Designing a nanobody against cyanobacterial ClpS

The target is the ATP-dependent Clp protease adapter protein ClpS from Cyanobacterium: MSTQVINKPDTKSNTKRRHDPGYKVLLHNDSYNTMEYVVQVLMETVSLSEPQAVSVMMETHQTGVGLVTTCALEHAEFYCESLKSRGLTSTIEPAE

The starting binder is a nanobody of 112 residues: EVQLVESGGGLVQAGGSLRLSCVASGISSPLSFMAWYRQPPGNERDWVATIFRHTVLYADSVKGRFTVSRDNAKNTLYLQMNSLEPEDTATYYCWDMSRDIWGQGTLVTVSS

Folding the sequences together gives this model.
Amino acid sequence: MSTQVINKPDTKSNTKRRHDPGYKVLLHNDSYNTMEYVVQVLMETVSLSEPQAVSVMMETHQTGVGLVTTCALEHAEFYCESLKSRGLTSTIEPAE
Amino acid sequence: EVQLVESGGGLVQAGGSLRLSCVASGISSPLSFMAWYRQPPGNERDWVATIFRHTVLYADSVKGRFTVSRDNAKNTLYLQMNSLEPEDTATYYCWDMSRDIWGQGTLVTVSS
Repeated sequence: MSTQVINKPDTKSNTKRRHDPGYKVLLHNDSYNTMEYVVQVLMETVSLSEPQAVSVMMETHQTGVGLVTTCALEHAEFYCESLKSRGLTSTIEPAE
Repeated sequence: EVQLVESGGGLVQAGGSLRLSCVASGISSPLSFMAWYRQPPGNERDWVATIFRHTVLYADSVKGRFTVSRDNAKNTLYLQMNSLEPEDTATYYCWDMSRDIWGQGTLVTVSS
């Protein structure tokens, strides 16, 4: 004996996650922080390796903006806020 | 007062080698964050290499030909330049990135 499906709720479809290219976390050049501090913060807050952090710092110095990492929105927001809390200038933007 | 002095530049034929030195005076701490730049005649300064602790990054144009090393006991940064080409002709500068201090430069001329 099968009962009617009395409650066929609108099952939440997470369609916004079927194709998620992620978000870029960007570091912007500034005149307040030493390059050593920038490298150290990148390693501590985003867990970049030393070569990765130096590379991002050099890109930021040379071009005005460096790509720190690309990740899911929630992580990108966390990294961006963490970088800002350490005195760096950071933004995020969609990867696509 | 901290000063950087580059040396070892000169005239060399294409295919040759030179070793540049950058001696730091007036410091009591290691040269931990340093770079080499070069300025070709009539052009802007171009990045050559950066050293930070155990990491060295090189510009694509010099990878495999140039090697950076450091002797902390002598407060000296080196740039070993091999397989030199006429396009490597420039005044070479060292930069203490931590203190934002530049040397006066040493001229390298590579003849064909």

Numbering is sequential along each chain and follows no antibody scheme. All structures and binding outcomes here are computed predictions, not measurements.

The site is a helical surface of ClpS, where the nonpolar M35, V39, P51, V54, M57 and M58 lie alongside the acidic E36 and E50 and the polar Q40, S55, H61 and Q62. The nanobody meets it with its three binding loops, CDR1, CDR2 and CDR3, and with part of its framework. Each trial makes substitutions in the parent, meaning the best design so far, and is judged against that parent.

1. Does T55I in CDR2 make this nanobody a better binder? No, it is predicted to make a far worse one. In the parent, T55 hydrogen-bonds to target E50, including through the backbone, and rests against E50 and P51. The variant has no reliable modelled position on the target. Isoleucine keeps threonine's branched shape but is larger and lacks the hydroxyl, so lost hydrogen bonding is a plausible cause.

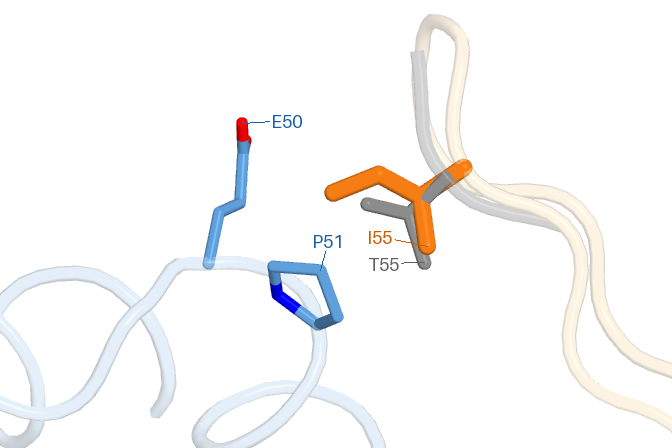
T55I beside target E50 and P51, with the old side chain gray, the new one orange and target residues blue. These views use one predicted model apiece and draw its polar contacts as dashes; the discussion ignores those that don't recur across predictions.

2. Is F52M in CDR2 likely to hurt the interaction with the target? Yes, it is predicted to hurt it badly. The binder's F52 lays its ring against target V39, E50 and V54, while the variant's contacts are uncertain. Methionine is also nonpolar, but it is slim and flexible, which suggests that this surface needs the broad, rigid face of a ring.

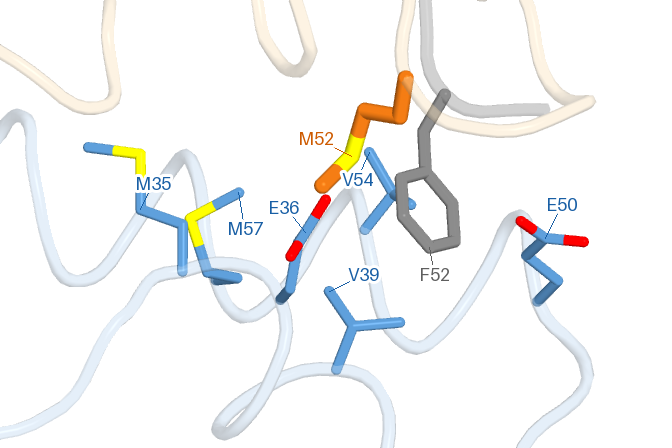
F52M among target M35, E36, V39, E50, V54 and M57.

3. Could L57M in CDR2 with M97W in CDR3 give the binder a tighter hold? No, the predicted hold is looser. The parent's L57 sits against target V54 and S55, and its M97 against target M35. No dependable arrangement emerges for the variant. Added flexibility at binder position 57 or added bulk at 97 could be responsible, and the pair does not separate them.

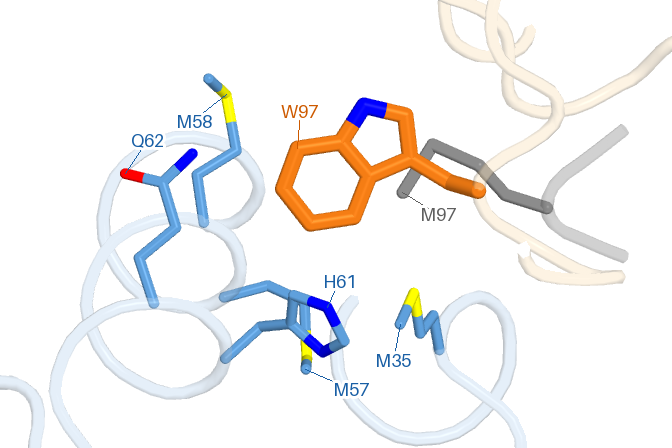
M97W with target M35, M57, M58, H61 and Q62.

4. How does the P30N variant stack up against the parent on binding? It is predicted to be roughly level, and the parent stays. Neither proline nor asparagine at this CDR1 position keeps a lasting contact with ClpS, which probably explains the tolerance. Nearby, the binder's F33 loses its contact with target V39 at no evident cost.

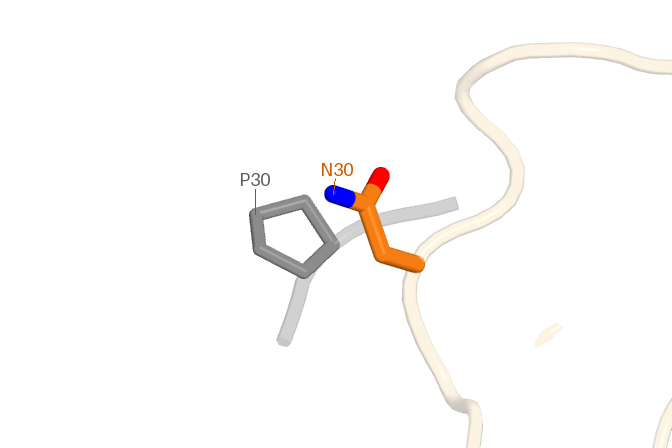
P30N, with no target residue near enough to be drawn.

5. Does the variant with L57G and S98M outperform the parent at binding? No, it is predicted to underperform by a wide margin, and its placement is unresolved. Glycine removes the CDR2 side chain that meets target V54 and S55. Methionine removes the hydroxyl of S98, a CDR3 residue that hydrogen-bonds to target E36. Either loss could matter, as could a more flexible backbone at the glycine.

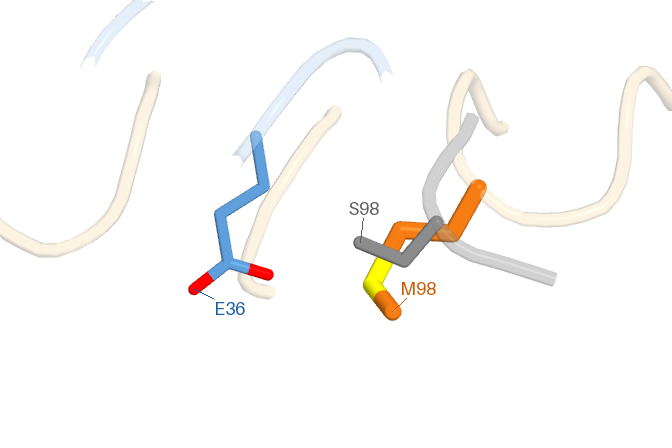
S98M beside target E36.

6. Relative to the parent, would S32Y with L57S be expected to raise or lower binding? Lower it, most likely, and steeply. The parent's S32, in CDR1, only grazes target E36, and the new contacts cannot be read with confidence. A small, polar serine seems a poor replacement for leucine against target V54, although the bulky tyrosine may share the blame.

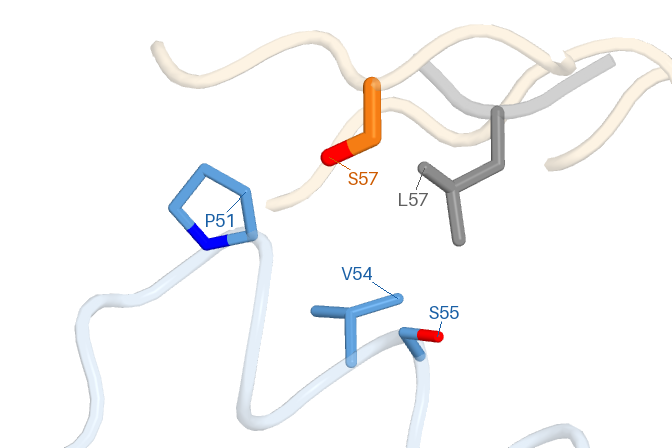
L57S with target P51, V54 and S55.

7. Does T55F make the nanobody a better binder? No, the prediction is for a far worse one, with no settled way of sitting on ClpS. Like isoleucine, phenylalanine cannot offer a side-chain hydrogen bond to target E50, and it needs more room beside target P51. Both results suggest that this CDR2 position suits a small, polar residue.

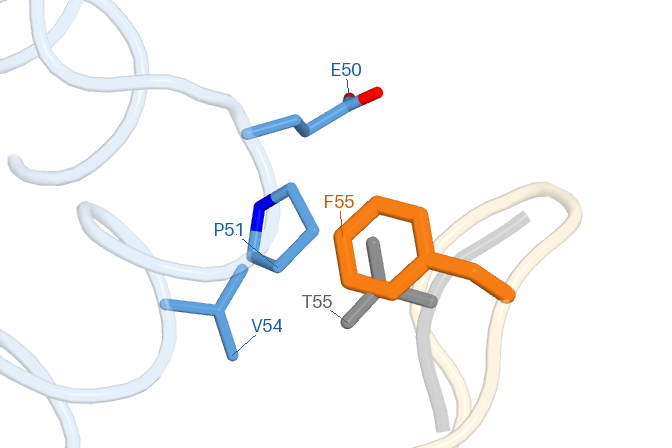
T55F with target E50, P51 and V54.

8. Is S32N likely to hurt the interaction? No, the modelled interaction stays about the same, and the substitution is not kept. Serine's faint contact with target E36 gives way to an asparagine with no consistent partner. The binder's F33 also stops packing against target V39, and its R53 against target E50, so these particular contacts appear dispensable here.

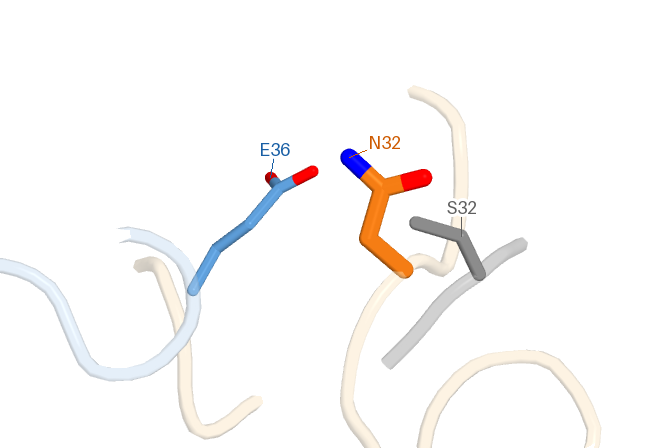
S32N beside target E36.

9. Could F33W with L57E give the binder a tighter hold? No, a much looser hold is predicted. The parent's F33, in CDR1, nestles among target M35, E36, V39 and M57, where tryptophan may be too large. Glutamate, meanwhile, puts a negative charge where leucine meets the nonpolar target V54, in a site that is already acidic. Without a trustworthy model of the complex, both explanations remain open.

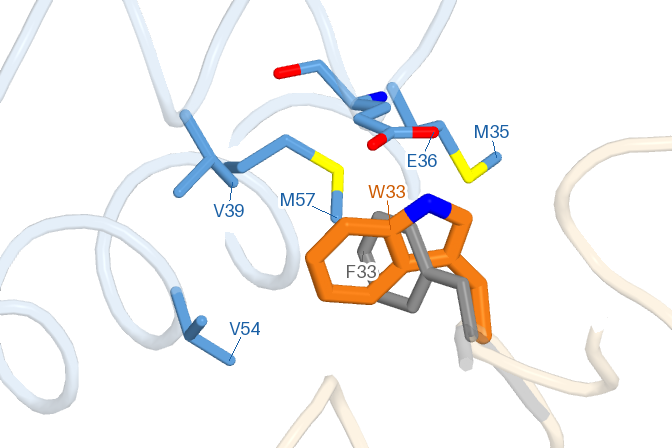
F33W among target M35, E36, V39, V54 and M57.

10. How does the variant with S32R and F33L stack up against the parent? It comes out roughly level in predicted binding, so the parent stays. The binder's R32 forms a salt bridge with target E36, which serine only brushes. Its L33 still meets target M35, E36 and M57 but misses V39, while its M97 gains contact with target M57. A gain from arginine may offset a loss from leucine, or both may be neutral.

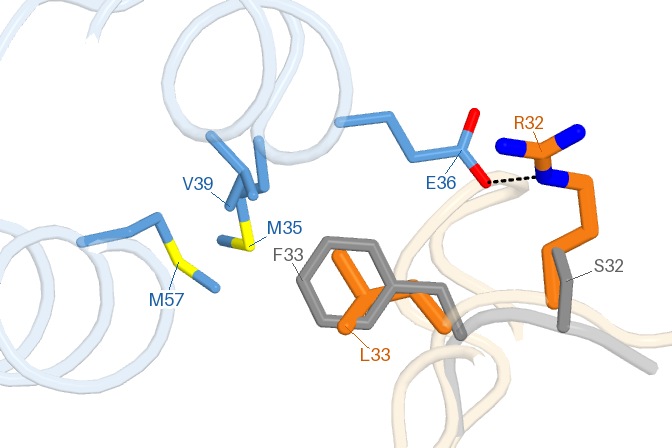
F33L and S32R with target M35, E36, V39 and M57.

11. Does the variant with F33Y and L57Y outperform the parent? No, it is expected to bind less well, and where it sits is uncertain. One tyrosine adds a hydroxyl to a ring lying against target M35, V39 and M57. The other replaces a compact leucine beside target V54 and S55. Extra size or polarity could disturb either patch.

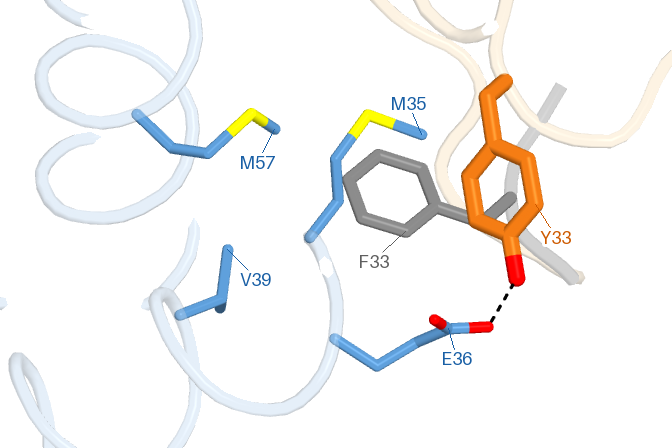
F33Y among target M35, E36, V39 and M57.

12. Would F52H with L57P be expected to raise or lower binding relative to the parent? Lower it greatly, most likely. Both original CDR2 residues lean on target V54, and the variant yields no credible bound arrangement. Histidine offers a smaller, more polar ring, while proline shortens the side chain's reach and restricts the backbone. Either could undo this nonpolar packing.

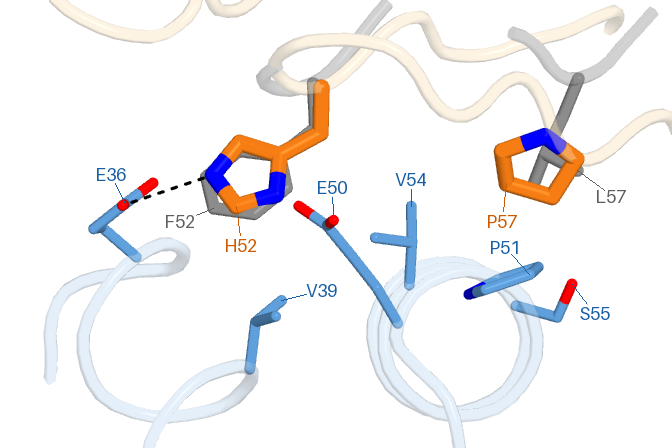
F52H and L57P with target E36, V39, E50, P51, V54 and S55.

13. Does S98N in CDR3 make the nanobody a better binder? Yes, it is predicted to, and this variant becomes the parent. Serine and asparagine both hydrogen-bond to target E36, so the contacts alone do not explain the gain. The longer amide side chain may reach the carboxylate at a more favorable distance or angle.

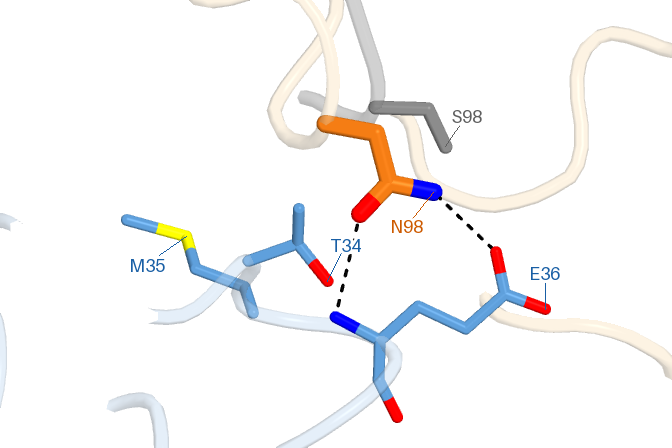
S98N with target T34, M35 and E36.

14. Are F33V and N98V together likely to hurt the interaction? Yes, the computed interaction is weaker. The binder's V33 reaches only target M35, giving up E36, V39 and M57. Its V98 merely skims target M35 and E36, without asparagine's hydrogen bond. Binder T55 also loses its backbone hydrogen bond to target E50, and binder W95 its packing against target M35. A new hydrogen bond from framework Y37 to target Q62 apparently cannot compensate.

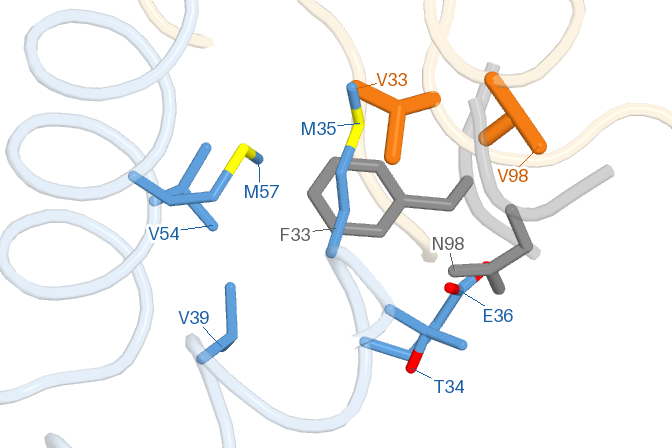
F33V and N98V with target T34, M35, E36, V39, V54 and M57.

15. Could H54F in CDR2 with M97L in CDR3 tighten the hold on ClpS? No, they are predicted to loosen it. Little changes locally: binder position 54 still only grazes target E50, and L97 meets target M35 and M58 as methionine does in this parent. The cost may be indirect, since framework W47 loses contact with target M58 and binder T55 loses its backbone hydrogen bond to target E50. Neither substitution can be singled out.

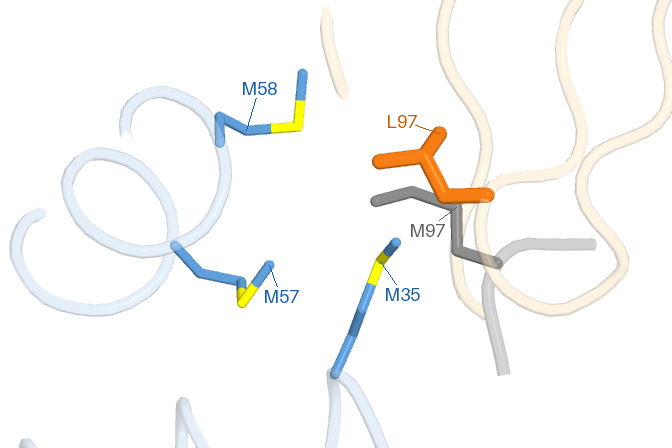
M97L with target M35, M57 and M58.

16. How does the variant with S32W and F52Y stack up against the parent? It is ahead in predicted binding and becomes the new parent. The binder's Y52 preserves the ring's packing against target E36, V39, E50 and V54 and adds a hydrogen bond to E36. Its W32 has no persistent contact with ClpS. The tyrosine hydroxyl is therefore an attractive explanation, though neither substitution is tested alone.

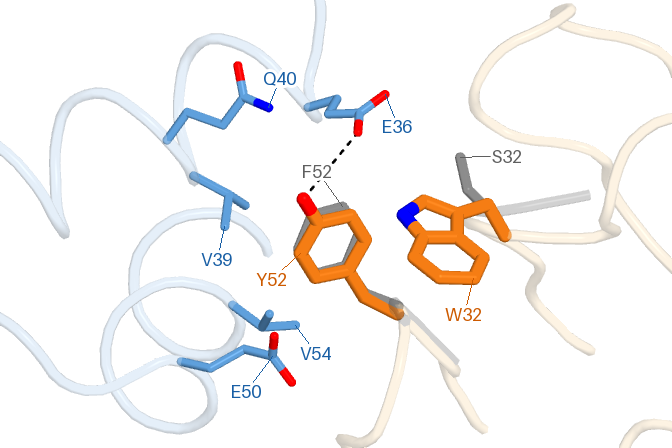
F52Y and S32W with target E36, V39, Q40, E50 and V54.

17. Does the variant with S29A and W32R, both in CDR1, outperform the parent? Yes, it is predicted to bind better, and both substitutions are carried forward. Binder position 29 has no regular partner before or after, whereas the positively charged R32 forms a salt bridge with target E36. That pairing plausibly helps, but alanine may contribute indirectly, and the same bridge brings no net gain alongside F33L in trial 10.

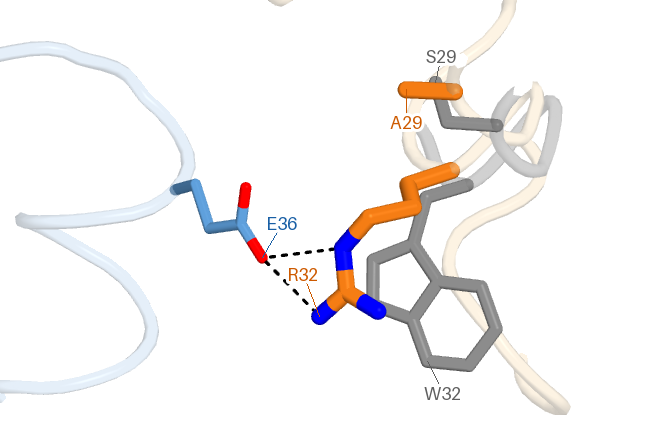
W32R and S29A with target E36.

18. Relative to this parent, would T55F be expected to raise or lower binding? Lower it sharply, most likely, so threonine stays. Here the binder's F55 does lie against target E50, P51 and V54, just as T55 does, but the hydrogen bond to E50 is gone. Binder T50 also loses contact with target M58. Packing alone seems unable to replace the polar interaction, in keeping with trials 1 and 7.

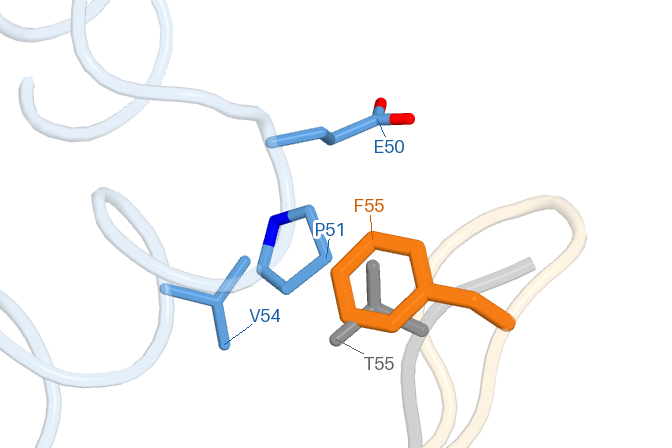
T55F beside target E50, P51 and V54.

The best design overall comes from trial 17. It carries S29A, S32R, F52Y and S98N relative to the start, has a confidently modelled interface, and is predicted to bind far better than the starting nanobody.

Its sequence is: EVQLVESGGGLVQAGGSLRLSCVASGISAPLRFMAWYRQPPGNERDWVATIYRHTVLYADSVKGRFTVSRDNAKNTLYLQMNSLEPEDTATYYCWDMNRDIWGQGTLVTVSS

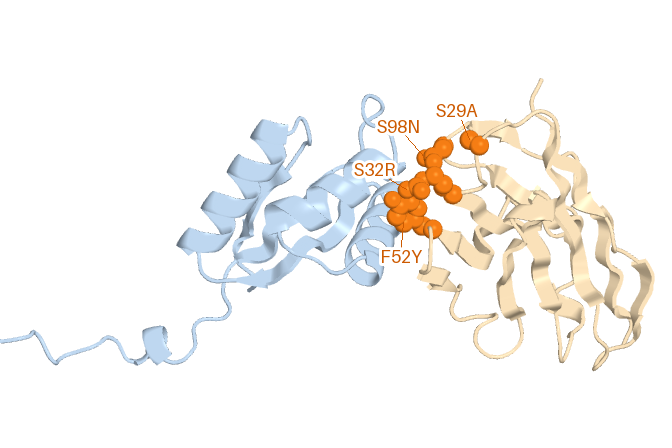
The final complex, with the target pale blue, the binder pale orange and the side chains that differ from the start as orange spheres.

The predictions favor a binder that covers the nonpolar face of ClpS and supplies polar partners for its glutamates. Target E36 is best served by a salt bridge from binder R32 and hydrogen bonds from binder Y52 and N98, although only the gain from N98 is shown in isolation. Target E50 pairs with the positive charge of binder R53 and the small, hydrogen-bonding T55.

For packing, the predictions favor a six-membered aromatic ring at binder position 52, against target V39 and V54. At binder position 33 they favor phenylalanine, with leucine tolerated alongside R32. The binder's L57 covers target V54 and S55, its W47 and T50 cover target M58, and its W95 and M97 cover target M35.

The clearest things to avoid are a larger, nonpolar side chain at binder position 55 and methionine at 52. Every variant replacing binder L57 or M97 is also predicted to bind worse, as are those with valine, tyrosine or tryptophan at 33, but each carries a second substitution, so those warnings are less certain. Overall, the predictions favor keeping the close nonpolar fit while adding hydrogen-bond donors and positive charge around target E36.